Nanobody variants against a Psychrobacillus transcriptional regulator

The target was a transcriptional regulator from Psychrobacillus, possibly a single domain of it.

Target sequence: MRINILKSVQLDQISEMIYMNNNGEISKRRVKVLSVESNTFKAFCFLRNTKRTFKVNNVLAFVPFTQKEREVI

Starting nanobody, numbered sequentially along the chain: EVQLQASGGGLVQPGGSLRLSCAASGITLDDYVMSWYRQAPGKQREVVATIAEGDKTKYQDSVEGRFTISRDMAKNTVYLQMNSLKPEDTAVYFCNALSSRNFGANYWGQGTQVTVSS

All structures and binding effects described here were predicted by computation, and none was measured.

Trial 1. The nanobody received K58H in CDR2 and S99D in CDR3. K58 had rested against target M20 and hydrogen-bonded to target N58 and the N57 backbone, while S99 bonded through its own backbone to target K28. Predicted affinity fell, and the variant could not be placed reliably. Histidine may have lacked the reach of lysine, although the aspartate could also have contributed.

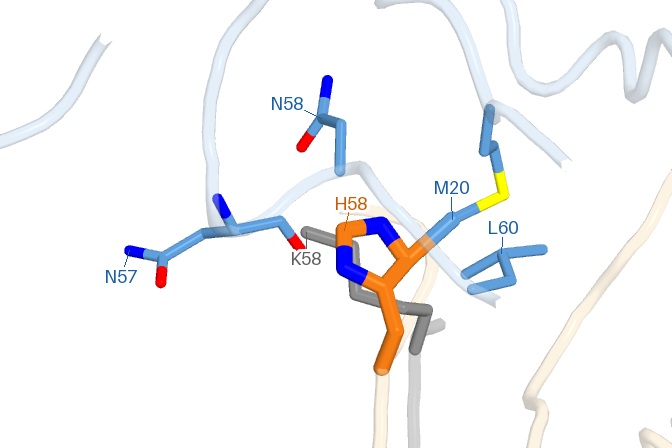
K58H near target M20, N57, N58 and L60, with the old side chain gray, the new one orange and target residues blue. Each close-up shows one of several predicted models, with close polar atoms joined by dashes; only those that persist from model to model count as bonds in the text.

Trial 2. T50F and K56I altered CDR2, where T50 lay against target L60 and K56 hydrogen-bonded to the target backbone at N57 and V59. The modelled interaction became much weaker, with no dependable binding geometry. Isoleucine has no side-chain hydrogen-bond donor, and phenylalanine may have crowded L60.

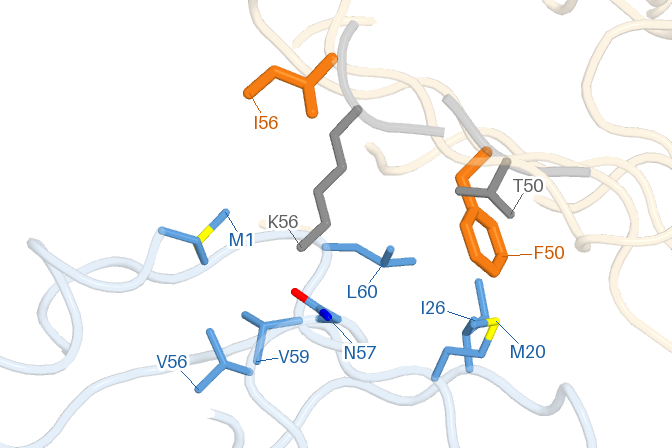
T50F and K56I near target M20, I26, N57, V59 and L60.

Trial 3. V33L lengthened a CDR1 side chain nestled against target I18 and L60, while F103P replaced a CDR3 residue that only grazed target E16 and K68. The pair scored far below the starting design, and its placement was uncertain. Extra bulk at 33 or a stiffer loop at 103 could have been responsible.

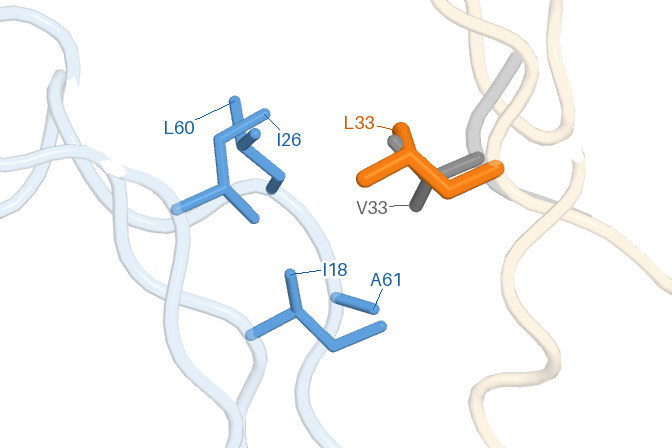
V33L near target I18, I26, L60 and A61.

Trial 4. S35T, at a CDR1 position in faint contact with target I26, was paired with T50R, at the threonine adjoining target L60. A large predicted loss followed, and no convincing complex emerged. Arginine brought a long, charged side chain to a hydrophobic contact, making it the likelier cause on chemical grounds.

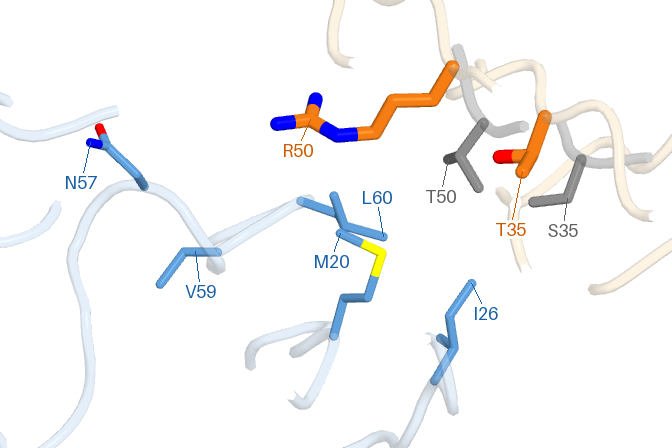
T50R and S35T near target M20, I26, N57, V59 and L60.

Trial 5. The single mutation G104S added a side chain to a CDR3 glycine that brushed target K28. Predicted affinity fell, and the binding mode was unresolved. So slight a contact explained little, but the loop may have needed a backbone conformation that glycine adopts more easily than serine.

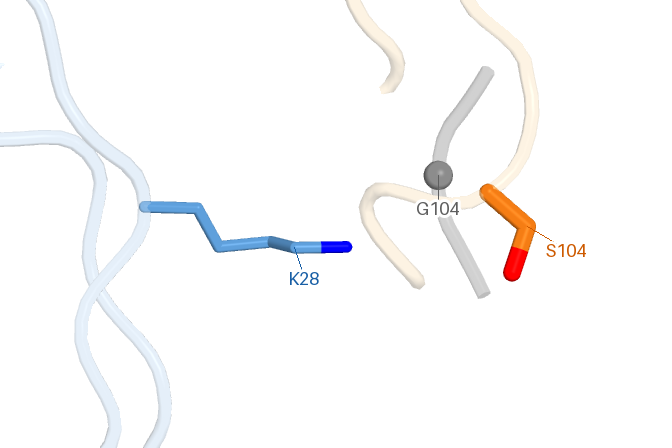
G104S beside target K28.

Trial 6. F103P was tested alone, removing the ring that skirted target E16 and K68. The modelled interaction grew stronger, and this variant became the working design. P103 only brushed target K28 and R70, but nanobody S100 now packed against target I18, and R101 against target V63. Proline probably helped by shaping CDR3 so that its neighbours met these hydrophobic residues. The result also pointed to V33L as the liability in trial 3.

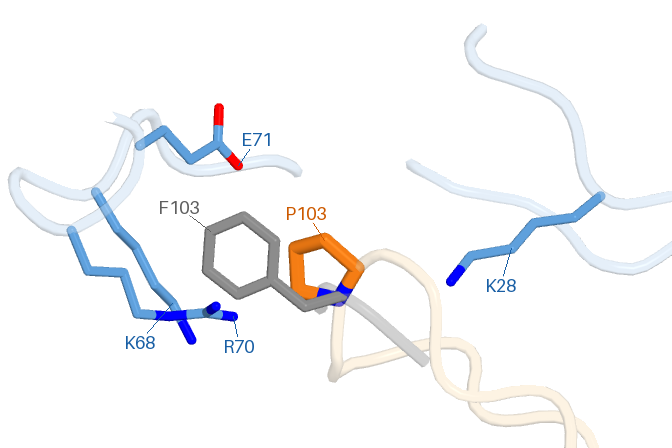
F103P near target K28, K68, R70 and E71.

Trial 7. S100T and R101N changed those neighbours, of which S100 touched target I18 and V63 and R101 touched V63. The variant scored far below the working design and had no trustworthy pose. The branch of threonine may have fitted poorly, or asparagine may have been too short and polar to replace the hydrocarbon stem of arginine.

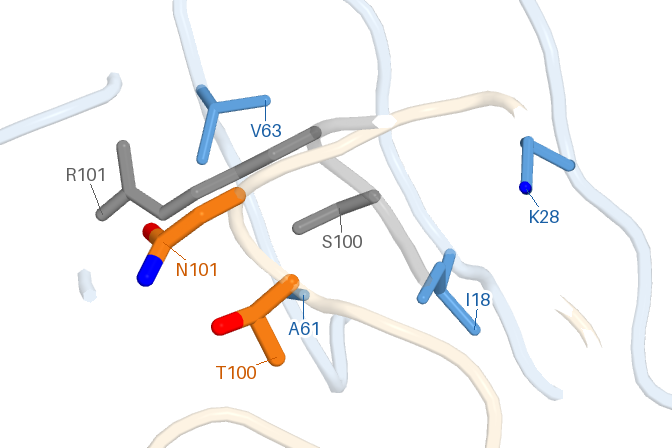
S100T and R101N near target I18, K28, A61 and V63.

Trial 8. S35Y and S99R enlarged a pair of nanobody serines, the first at the edge of target I26 and the second bonded through its backbone to target K28. Predicted affinity fell sharply, leaving the arrangement of the partners in doubt. Tyrosine may have been too large for the space, and arginine placed a positive charge near a target lysine.

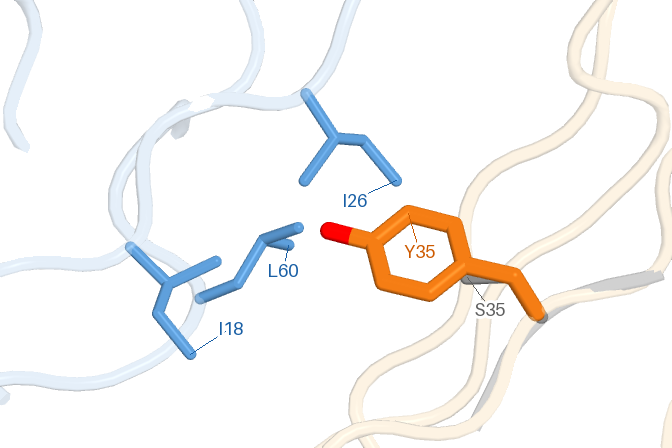
S35Y, laid onto the earlier design's pose, near target I18, I26 and L60.

Trial 9. S99N and S100A were made together in CDR3, where S99 held the backbone bond to target K28 and S100 lay against target I18 and V63. The result was a predicted gain, and both were carried forward. N99 preserved the bond, while A100 packed against I18 and formed its own backbone bond to K28. A methyl group plausibly suited this nonpolar surface better than a hydroxyl, although neither mutation was tested alone.

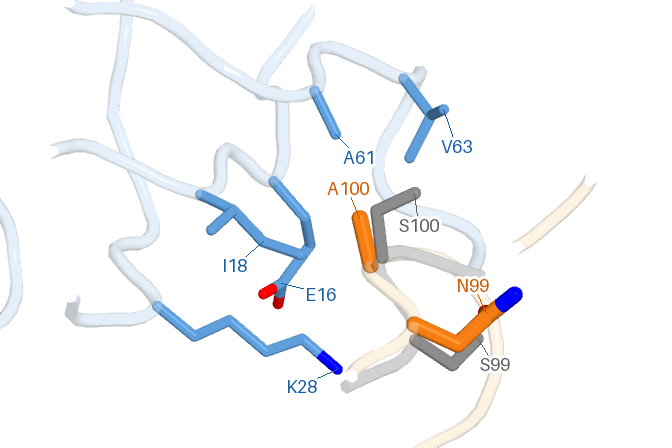
S100A and S99N near target E16, I18, K28, A61 and V63.

Trial 10. G54A changed a CDR2 residue with no persistent target contact, and N99S restored serine at the position bonded to target K28. Predicted affinity rose, and the working design took both mutations. A54 remained clear of the target, S99 kept the backbone bond, and nanobody R101 loosened its contact with target V63. These contacts did not explain the gain, though alanine might have steadied CDR2.

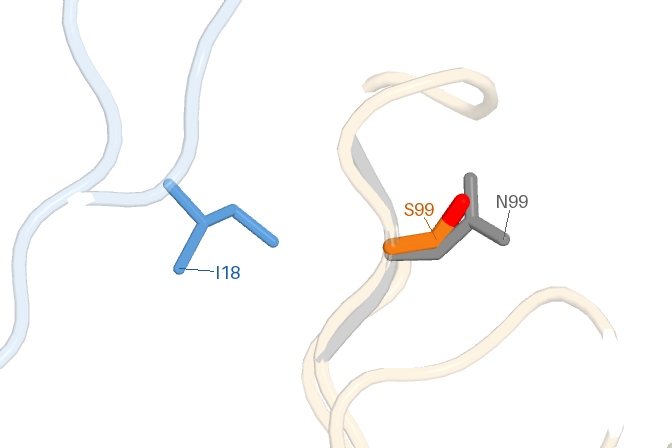
N99S near target I18.

Trial 11. A52I enlarged a CDR2 alanine lying against target L60, and P103S replaced the proline on the fringe of target K28. The modelled interaction weakened greatly. I52 still met L60, and S103 had no lasting contact. Nanobody K58 and A100 gained packing against target L60 and V63, respectively, but T50 lost L60 and K56 lost its bonds to the target backbone. Isoleucine may have wedged CDR2 away, and removing proline may have relaxed CDR3.

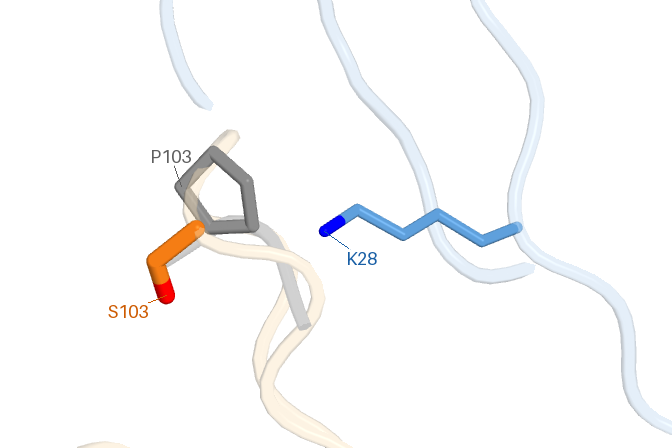
P103S near target K28.

Trial 12. S35N and R101Y replaced nanobody residues that lightly touched target I26 and V63, respectively. This combination scored far below the working design. N35 remained marginal, Y101 and A100 packed against V63, and nanobody K58 gained contact with target L60 but lost its hydrogen bond to target N58. The added packing apparently could not offset that lost bond or the cost of a polar amide beside I26.

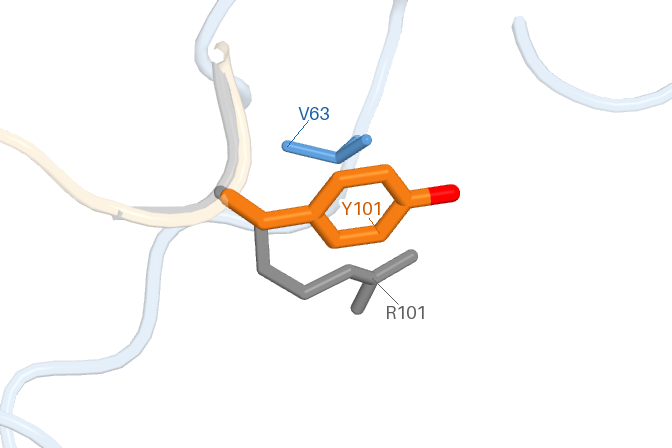
R101Y beside target V63.

Trial 13. S35T added a methyl group at the margin of target I26, and E53R reversed the charge of a CDR2 residue with no stable target contact. The modelled interaction strengthened, and both entered the working design. T35 and nanobody T50 now packed against I26, and R101 regained target V63. Threonine probably filled a small gap, but R53, although it made no steady contact, could have contributed indirectly. In hindsight, T50R looked more clearly like the problem in trial 4.

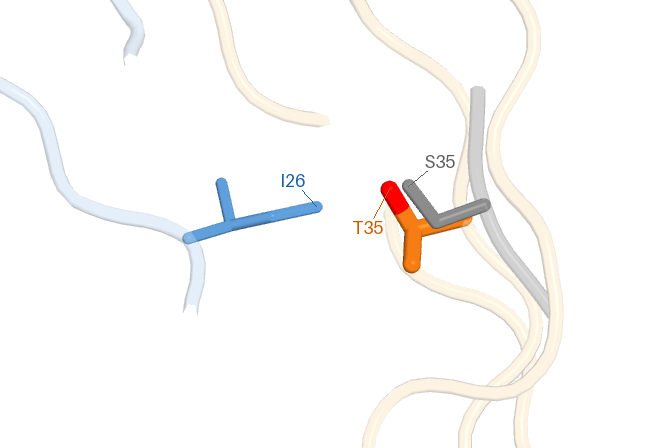
S35T beside target I26.

Trial 14. V33S alone put a small polar residue in place of the CDR1 valine seated against target I18 and L60. Predicted affinity dropped steeply. S33 made only glancing contact with target I18, L60 and A61, and the nanobody shifted on the target. The valine had most likely served as a hydrophobic anchor.

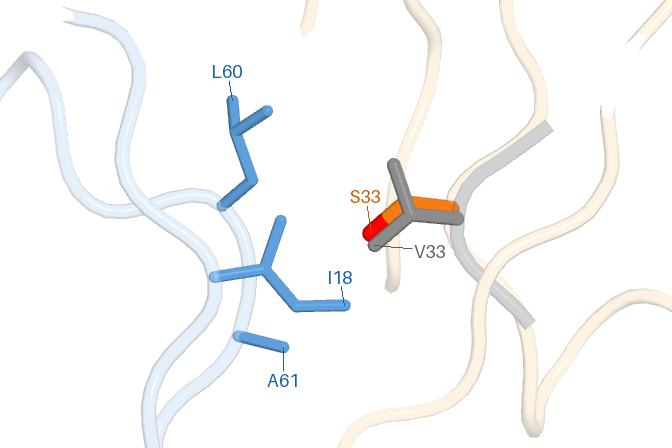
V33S near target I18, L60 and A61.

Trial 15. V33L and L98V exchanged the side chains of the CDR1 valine, which touched target I18 and L60, and a CDR3 leucine, which also touched I18. The predicted loss was large, and no reliable complex was obtained. Since the nanobody's composition was unchanged, shape seemed to matter as well as hydrophobicity. Leucine at 33 again accompanied a loss, though shortening residue 98 may have added to it.

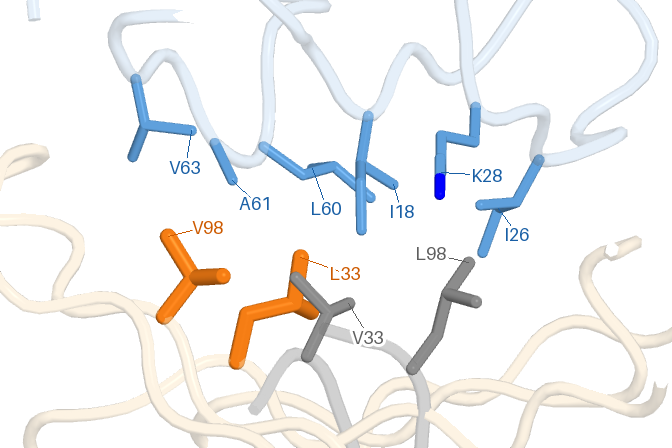
V33L and L98V near target I18, I26, K28, L60, A61 and V63.

Trial 16. T50I and A52E altered CDR2, where T50 contacted target I26 and L60 and A52 contacted L60. The modelled interaction became far weaker. The nanobody adopted a different pose, in which I50 still met both residues, while E52 lay against I26 and hydrogen-bonded to its backbone. A carboxylate was probably ill suited to the site beside L60, though the larger isoleucine may also have forced the move.

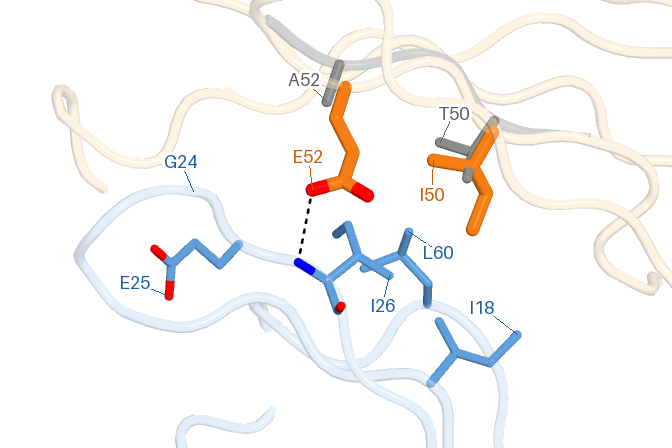
T50I and A52E near target I18, G24, I26 and L60, with the old binder laid onto the new pose.

Trial 17. K56D and S99E introduced acids at the CDR2 lysine bonded to the backbone of target N57 and V59, and at the CDR3 serine bonded to target K28. Predicted affinity fell. D56 merely grazed V59, while E99 kept its backbone bond to K28 and nanobody A100 and R101 added others. Nanobody K58 gained target L60 but lost its packing on N57 and its bond to N58, and A52 lost L60. Aspartate cannot donate to backbone carbonyls as lysine can, which probably loosened CDR2.

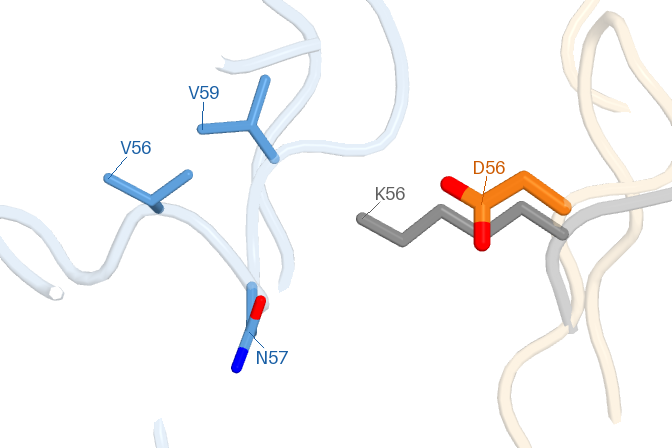
K56D near target V56, N57 and V59.

Trial 18. K58S shortened the CDR2 lysine that lay along target M20 and N57 and bonded to N58 and the N57 backbone. L98F enlarged the CDR3 leucine against target I18. The variant scored far below the working design, with no credible placement. Serine probably could not reach the lysine's partners, and phenylalanine may have crowded I18.

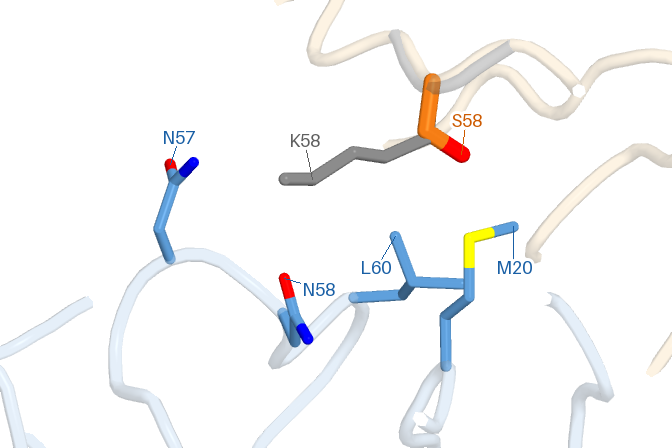
K58S, laid onto the earlier design's pose, near target M20, N57, N58 and L60.

The best design was the one from trial 13, which differed from the start by S35T, E53R, G54A, S100A and F103P. Its predicted affinity was far higher than that of the starting nanobody, and its interface was modelled with confidence.

Final nanobody: EVQLQASGGGLVQPGGSLRLSCAASGITLDDYVMTWYRQAPGKQREVVATIARADKTKYQDSVEGRFTISRDMAKNTVYLQMNSLKPEDTAVYFCNALSARNPGANYWGQGTQVTVSS

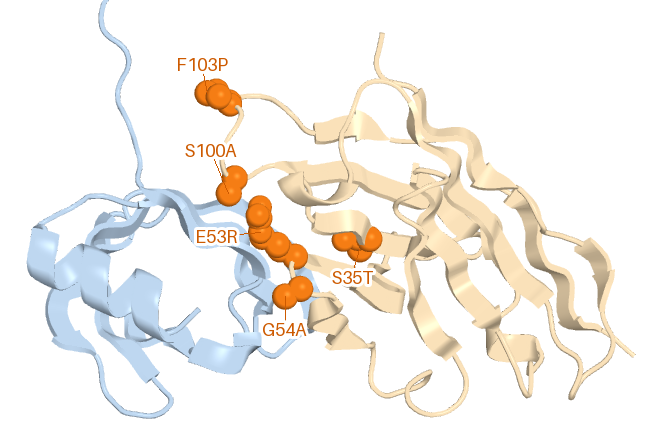
The final complex, with the target pale blue, the nanobody pale orange and the side chains that differ from the start as orange spheres.

The predictions favored a binder that covered the target's strand residues I18, I26 and L60 with closely fitted side chains. Nanobody V33 bridged I18 and L60, supported by L98 and A100 at I18, by T35, T50 and framework V47 at I26, and by T50 and A52 at L60. Position 33 had the clearest need for a compact hydrophobic residue. Long hydrogen-bond donors, K56 and K58, suited the short target helix at N57 and N58 and the adjacent V59 backbone. In CDR3, the models favored proline at 103 and glycine at 104, in a loop whose backbone bonded to target K28 through S99 and N102 while R101 rested on target V63.

Predicted losses accompanied larger or charged residues at 50 and 52, tyrosine or asparagine at 35, a charge at 99, and replacement of L98, R101 or either CDR2 lysine. These changes all came in pairs, so their individual costs remained uncertain. Overall, the predictions favored small refinements of fit that left the hydrophobic centre and the lysine hydrogen bonds intact.